Biochemist: What is the starting design, and how does it sit? The target is the C-terminal part of a TonB protein from Prosthecobacter debontii: MLVGCTTNSALKMPQGVDNTYTRAYAEWQSYQKQGIPTQDPRIIKTVTPRMPESFLKRPHAKNKHTSVTVNVLAIINEQGTAEGIAIYGEGSEEFRPAIEKALRHWVFKPALLRGKPHTSCIKFPIRFVIR

The binder is an 83-residue minibinder: NKYIAIVIPIYFGPPDDDDFGGPGRSYVPFLVQIINLDNPDEPLETYTLEVYERELSEEEFEELEEEAEELAEEILEELEEEQ

The two are predicted to dock like this:
């Protein structure tokens, strides 16, 4: 039985992602599976990532793909800031510097464990849509 | 291509209201920002996808992610037709 897999619908944790982040994510999920009162962290404020120059210079010819999805695993501290992130997804690497720089300024509501702020890890996408 | 959309999940959960759960809570799960590639540091337009007053399940969140992407594509198509 797949336990605590919020990604069971279509997503598996990809290989090559730093174990620090996948372990943090699994640890947070384990508290919920144990029935401990939790509240997930939430994104409150964002800063728009600056488009990478490589992306801006590339000709956008006819293409079957209309978007680039950058999947983010973020360790969110008790103060509601990201201490570090892992990024994955096809075509995501060229966006890494821009997203890392932007996320330093994002504000999160931290996770709560038994009503107290607690370090956690969340998974969320940022989608860049191109026509 | 002159325009791109950035779809960013956001959450304006119920106010953490020590004054007894204020009314009119809003929950806006996605922000769609339209960027002119000629001036990428200044977003041209910002849209929010439907206001909700309750927390979303993972399945509901995924459905709204798809709706946000569809909205972004529609807006980009309209902007390209006006050029």
């Amino acid at each position: 039985m797949l336990v605590g897999c919020t990604t069971n619908s279509a997503l598996k944790m990809p290989q090559g992602v730093d174990n620090t982040y996948t372990r943090a994510y699994a640890e947070w999920q384990s508290y919920q599976k144990q029935g401990i009162p939790t509240q997930d962290p939430r994104i409150i404020k964002t800063v728009t990532p600056r488009m990478p120059e490589s992306f801006l210079k590339r000709p956008h010819a006819k293409n079957k793909h209309t978007s680039v999805t950058v999947n983010v695993l973020a360790i969110i501290n008790e103060q509601g800031t990201a201490e570090g992130i892992a990024i994955y997804g096809e075509g995501s690497e060229e966006f890494r510097p821009a997203i890392e720089k932007a996320l330093r300024h994002w504000v999160f509501k931290p996770a709560l464990l038994r009503g107290k702020p607690h370090t956690s890890c969340i998974k969320f996408p940022i989608r860049f849509v191109i026509r | 291509n002159k325009y791109i959309a950035i779809v960013i999940p956001i959450y304006f959960g119920p106010p953490d209201d020590d004054d007894f759960g204020g009314p009119g809570r809003s929950y806006v799960p996605f922000l769609v920002q339209i960027i002119n590639l000629d001036n990428p540091d200044e977003p041209l337009e910002t849209y929010t996808l439907e206001v909700y007053e309750r927390e979303l399940s993972e399945e509901e969140f995924e459905e709204l992610e798809e709706e946000a992407e569809e909205l972004a594509e529609e807006i980009l198509e309209e902007l390209e037709e006006e050029q």

Structural biologist: All structures and outcomes here come from computation, not measurement. The binder's first strand pairs with a target strand, A5 and V7 making backbone hydrogen bonds to target V129 and R127. Binder I4, I6, I8 and P9 pack against target residues including M51, F128, W106 and F124. From the binder's helix, E65 and E69 form salt bridges with target R127, while L76 rests on target V129, I130 and R131. Each step makes replacements in the binder, using the best design so far as the template.

Biochemist: What do E58→D and L76→F do in the helix?

Structural biologist: The variant is predicted to bind more weakly, and its placement becomes uncertain. E58 only grazes target T7, whereas L76 is well packed. A rigid ring may fit poorly there, but the replacements are not separated.

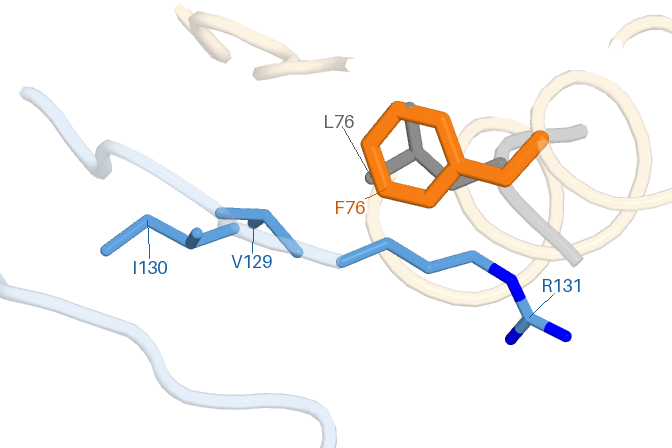
L76→F beside target V129, I130 and R131, with the old side chain gray, the new one orange and target residues blue. Throughout, dashed lines are the polar contacts of just the one model drawn; some don't hold up in repeat predictions, and the text doesn't count them.

Biochemist: And Y11→I, in a loop, with L76→Q?

Structural biologist: Predicted affinity falls sharply, with no reliable pose. Y11 brushes target R42 and I43. Polar glutamine plausibly suits the nonpolar target V129 and I130 less than leucine does, though either replacement could contribute.

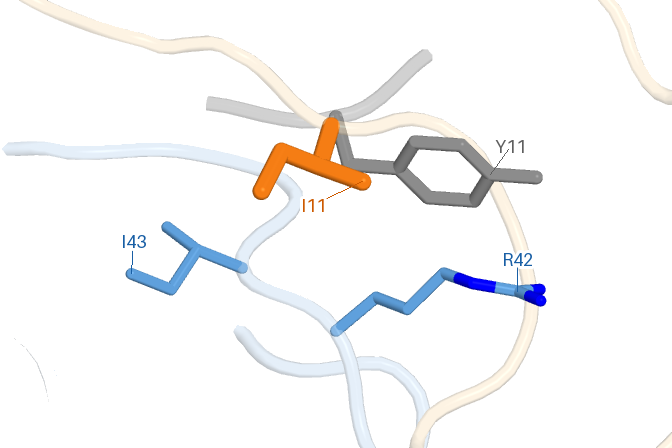
Y11→I, laid onto the earlier pose, near target R42 and I43.

Biochemist: What about L76→W with E80→Q?

Structural biologist: A large predicted loss, again without a dependable model. Both original residues touch target R131; tryptophan adds bulk and glutamine removes a complementary charge. The position these three steps share suggests that leucine's size and shape matter.

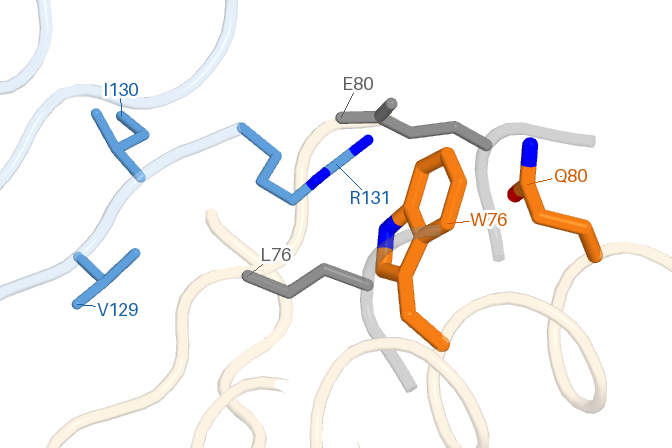
L76→W and E80→Q with target V129, I130 and R131.

Biochemist: How does V7→I fare in the first strand?

Structural biologist: It is predicted to bind more tightly. The pose shifts, and I7 keeps the backbone hydrogen bond to target R127 while also packing against it. Isoleucine retains the branching that suits strands, and its extra carbon probably reaches arginine's nonpolar stem. It joins the template.

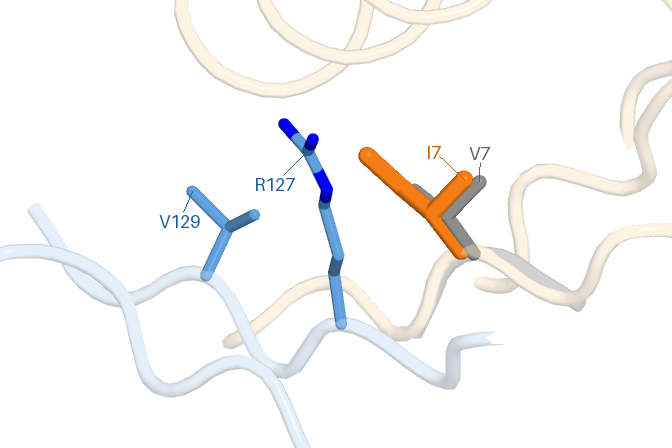
V7→I with target R127 and V129.

Biochemist: And its neighbors, A5→W and I6→L?

Structural biologist: Predicted binding is much weaker, and no clear pose emerges. In the template, A5 pairs with target V129 and I6 packs against target F128. Tryptophan may crowd the paired strands, or leucine may fit less well.

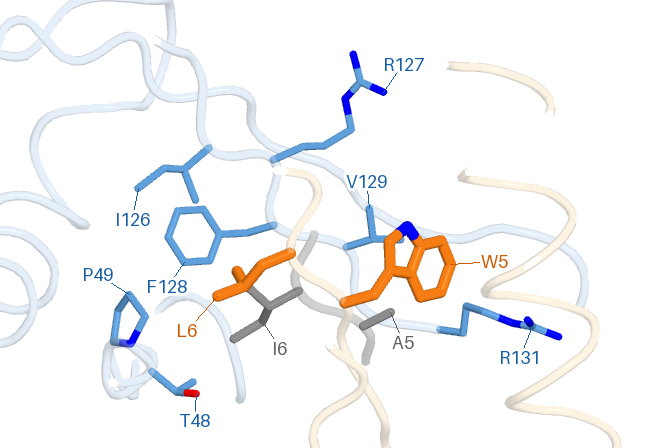
A5→W and I6→L amid target residues including P49, F128 and V129.

Biochemist: What follows from N1→Q with E77→P in the helix?

Structural biologist: Predicted affinity is essentially unchanged. Q1 gives up N1's contacts with target I130 and the R131 backbone. P77 still touches target R131 but cannot form the salt bridge. The pose shifts and binder F30 meets target P125, perhaps compensating. The template stays.

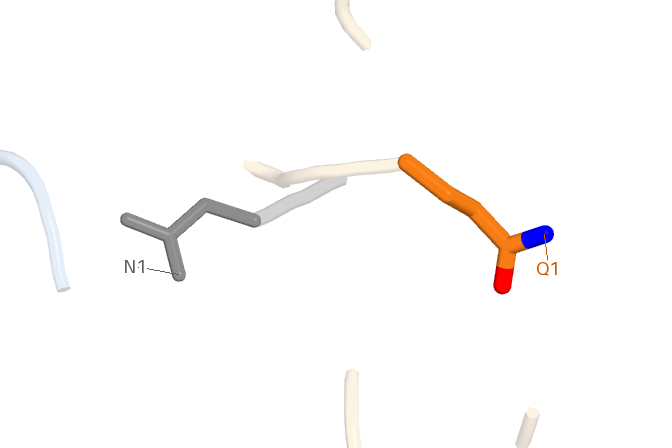
N1→Q, with the old binder laid onto the new pose and no target residue close enough to draw.

Biochemist: What does E58→Y do?

Structural biologist: The calculation shows no real preference. E58 skims target T6 and T7, and tyrosine finds no lasting partner. Binder P9 also loses target F124, apparently at little cost.

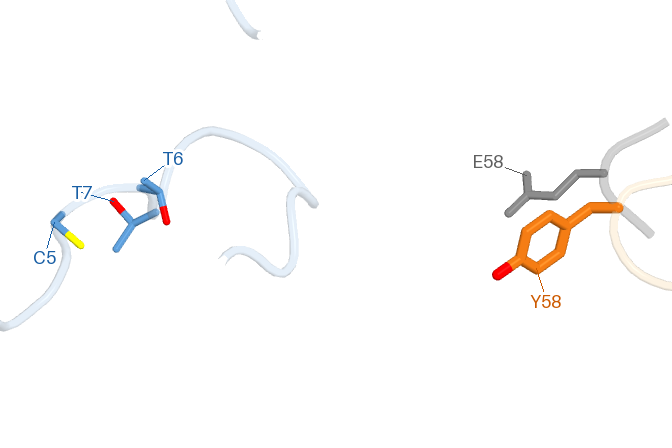
E58→Y near target C5, T6 and T7.

Biochemist: And E69→M, farther along the helix?

Structural biologist: Predicted binding stays level, so it is not kept. The salt bridge to target R127 gives way to packing on target R127 and V129, and binder D19 gains a salt bridge with target K109. Nonpolar contact may substitute for charge here.

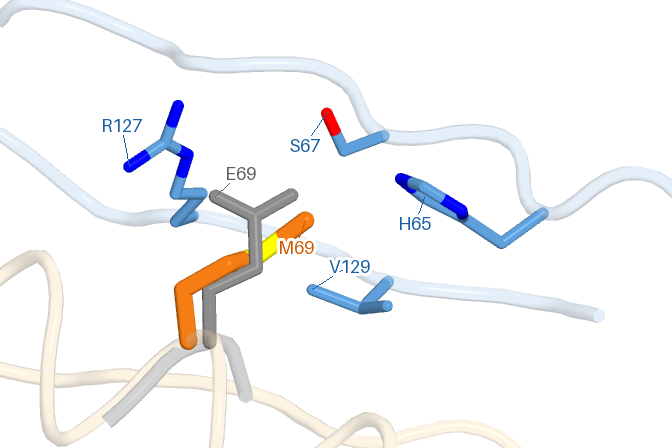
E69→M with target H65, S67, R127 and V129.

Biochemist: What about the loop replacements F12→W and D16→W?

Structural biologist: There is neither a predicted gain nor a loss. W12 loses a faint contact with target I43 and I44, while W16 lies against target K109 and P110. Extra packing does not automatically help.

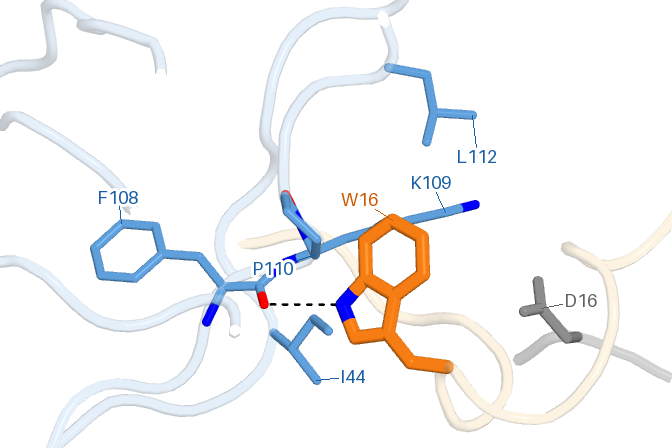
D16→W near target K109 and P110, with the old binder laid onto the new pose.

Biochemist: How do E58→S and F61→Y compare in the helix?

Structural biologist: Predicted affinity hardly moves. Neither new residue holds on to the target, so F61's packing on target L2 disappears. Binder I10 and I35 pick up target I43 and T48, possibly offsetting that.

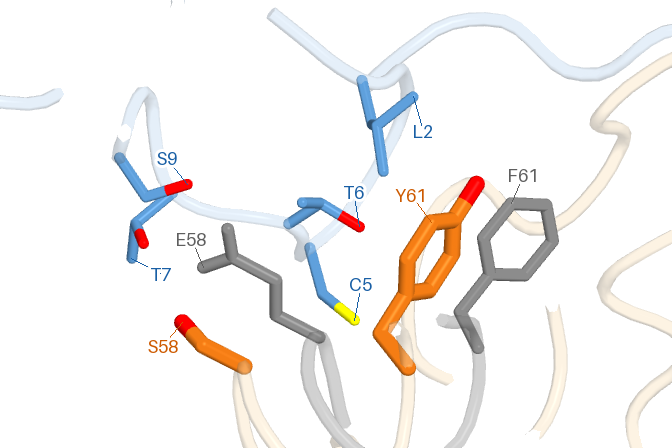
E58→S and F61→Y near target L2, T6 and T7.

Biochemist: And Y3→S with A5→V, in the first strand?

Structural biologist: The pair is strongly disfavored by the calculation, which cannot place the binder reliably. Y3 only grazes target I130, while A5 pairs with target V129. Both enlargements of A5 accompany large losses, hinting at limited room, although neither comes alone.

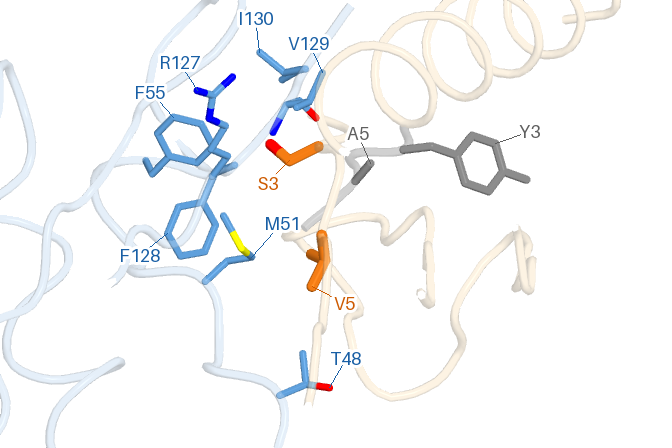
Y3→S and A5→V, laid onto the earlier pose, near target F128, V129 and I130.

Biochemist: What happens with I4→G in that strand and E73→N in the helix?

Structural biologist: Predicted affinity rises, and both enter the template. G4 largely gives up packing on target M51 and I130. N73 hydrogen-bonds to and packs against target H65, whereas E73 merely brushed target V129 and R131. Binder I6 gains target P49 and binder E65 gains target P125, while L76 loses target V129. The binder may settle better, but neither replacement can take sole credit.

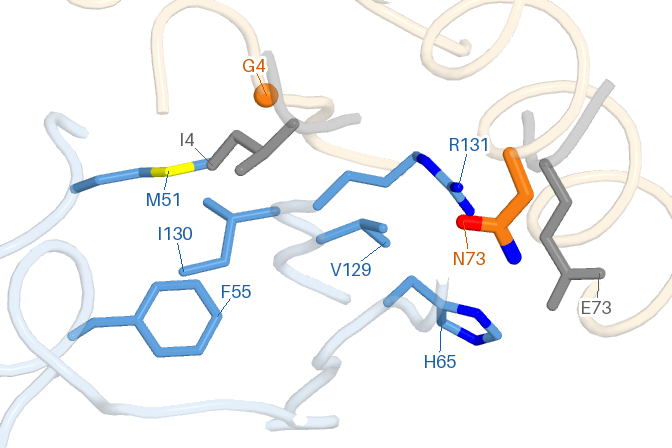
I4→G and E73→N with target M51, H65, V129 and I130.

Biochemist: And P29→L, in a loop, with N73→E?

Structural biologist: That brings a predicted loss. Position 29 makes no steady target contact either way, and E73 keeps both interactions with target H65, so that bond cannot explain it. Binder E65 stops packing on target P125 and R127, which may matter, as might losing proline's rigidity.

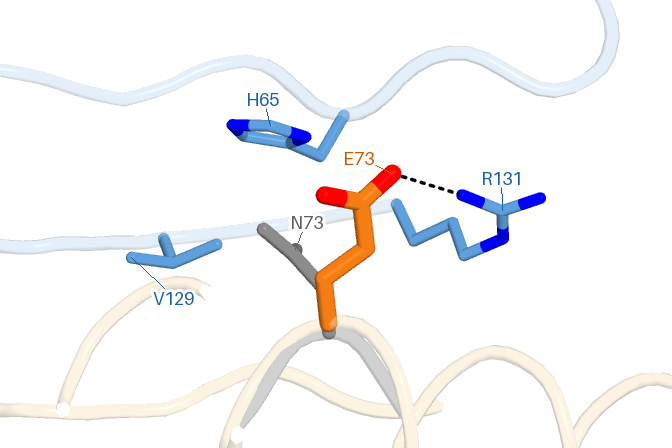
N73→E with target H65, V129 and R131.

Biochemist: What does R25→Y do in its loop?

Structural biologist: Predicted binding is much the same. Neither side chain consistently reaches the target, which probably explains the indifference.

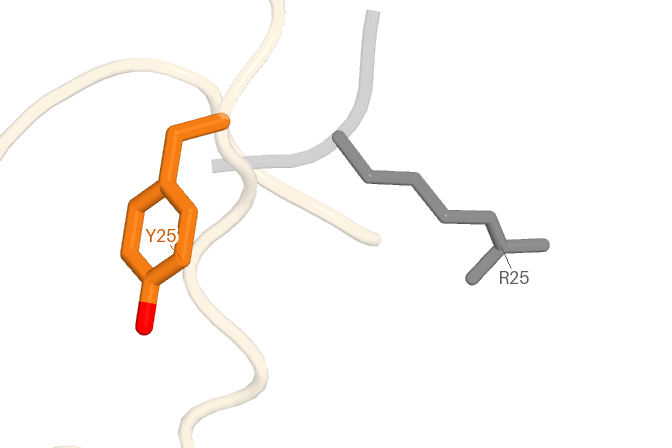
R25→Y, with the old binder laid onto the new pose and no target residue close enough to draw.

Biochemist: And P9→A, in the first strand?

Structural biologist: It is predicted to bind more weakly. Alanine still touches target P125 and adds a backbone hydrogen bond to it, but loses target F124. Binder I10 gains target I43, while binder E65 stops packing on target P125 and E69 loses its bond to target S67. Proline's ring seems to seat the binder better than the extra hydrogen bond does.

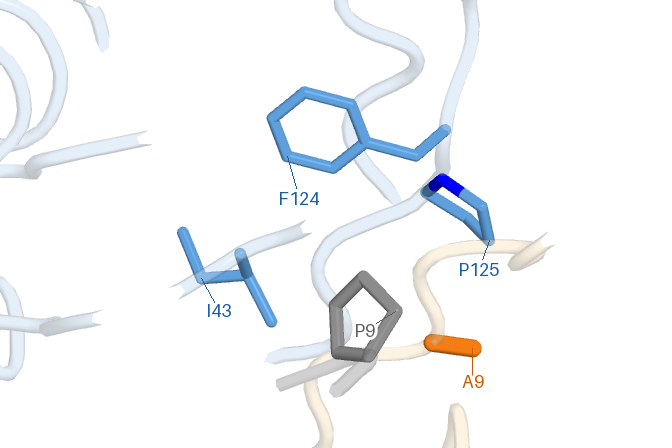
P9→A with target I43, F124 and P125.

Biochemist: What about L31→A and Q33→Y in the second strand?

Structural biologist: The calculation favors them, and both join the template. A31 drops a slight contact with target T46. Y33 packs on target T48, as glutamine did, but hydrogen-bonds to T46 instead of T48. Binder I35 also reaches target T48, and Y11 pairs its backbone with target I43, although binder R25 nears the like-charged target R42. Tyrosine's ring and hydroxyl plausibly suit the partly polar threonines.

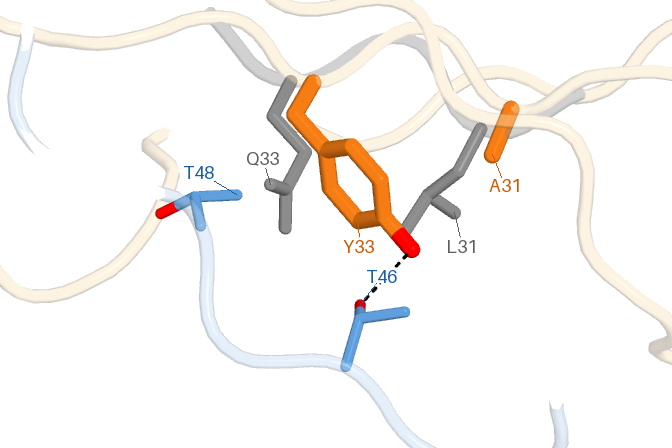
L31→A and Q33→Y with target T46 and T48.

Biochemist: And Y33→Q with I75→L in the helix?

Structural biologist: Predicted binding is weaker. Q33 bonds to target T48 again, binder I35 loses that threonine, and binder E69 loses a hydrogen bond to target H65. Position 75 has no steady target contact either way, so this supports a role for tyrosine without isolating it.

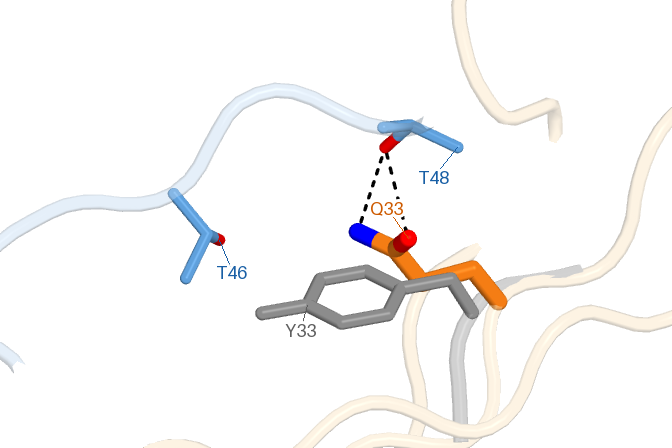
Y33→Q with target T46 and T48.

Biochemist: Which design comes out best?

Structural biologist: The one carrying I4→G, V7→I, L31→A, Q33→Y and E73→N. It has a confidently modelled interface and is predicted to bind far more tightly than the start: NKYGAIIIPIYFGPPDDDDFGGPGRSYVPFAVYIINLDNPDEPLETYTLEVYERELSEEEFEELEEEAEELANEILEELEEEQ

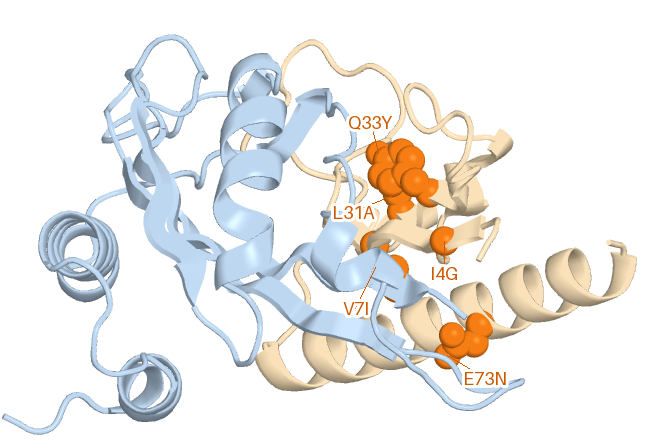
The final complex, target pale blue and binder pale orange, with side chains that differ from the start as orange spheres.

Biochemist: So what does this target want from a binder?

Structural biologist: The predictions favor a strand paired with target R127 and V129, with small A5, isoleucine at 7, proline at 9, and nonpolar I6 and I8 against target F128 and W106. On the helix, they favor keeping L76 against target V129 and R131. Glutamates surround target R127 and R131, though E69 tolerates methionine. Tyrosine at binder 33 beside target T46 and T48 is favored together with A31, and asparagine at binder 73 against target H65 together with G4.

The calculations argue against alanine at binder 9 and, from paired replacements only, against enlarging A5 or making L76 aromatic or polar. Tyrosine at the peripheral binder positions 25 and 58 brings no predicted benefit.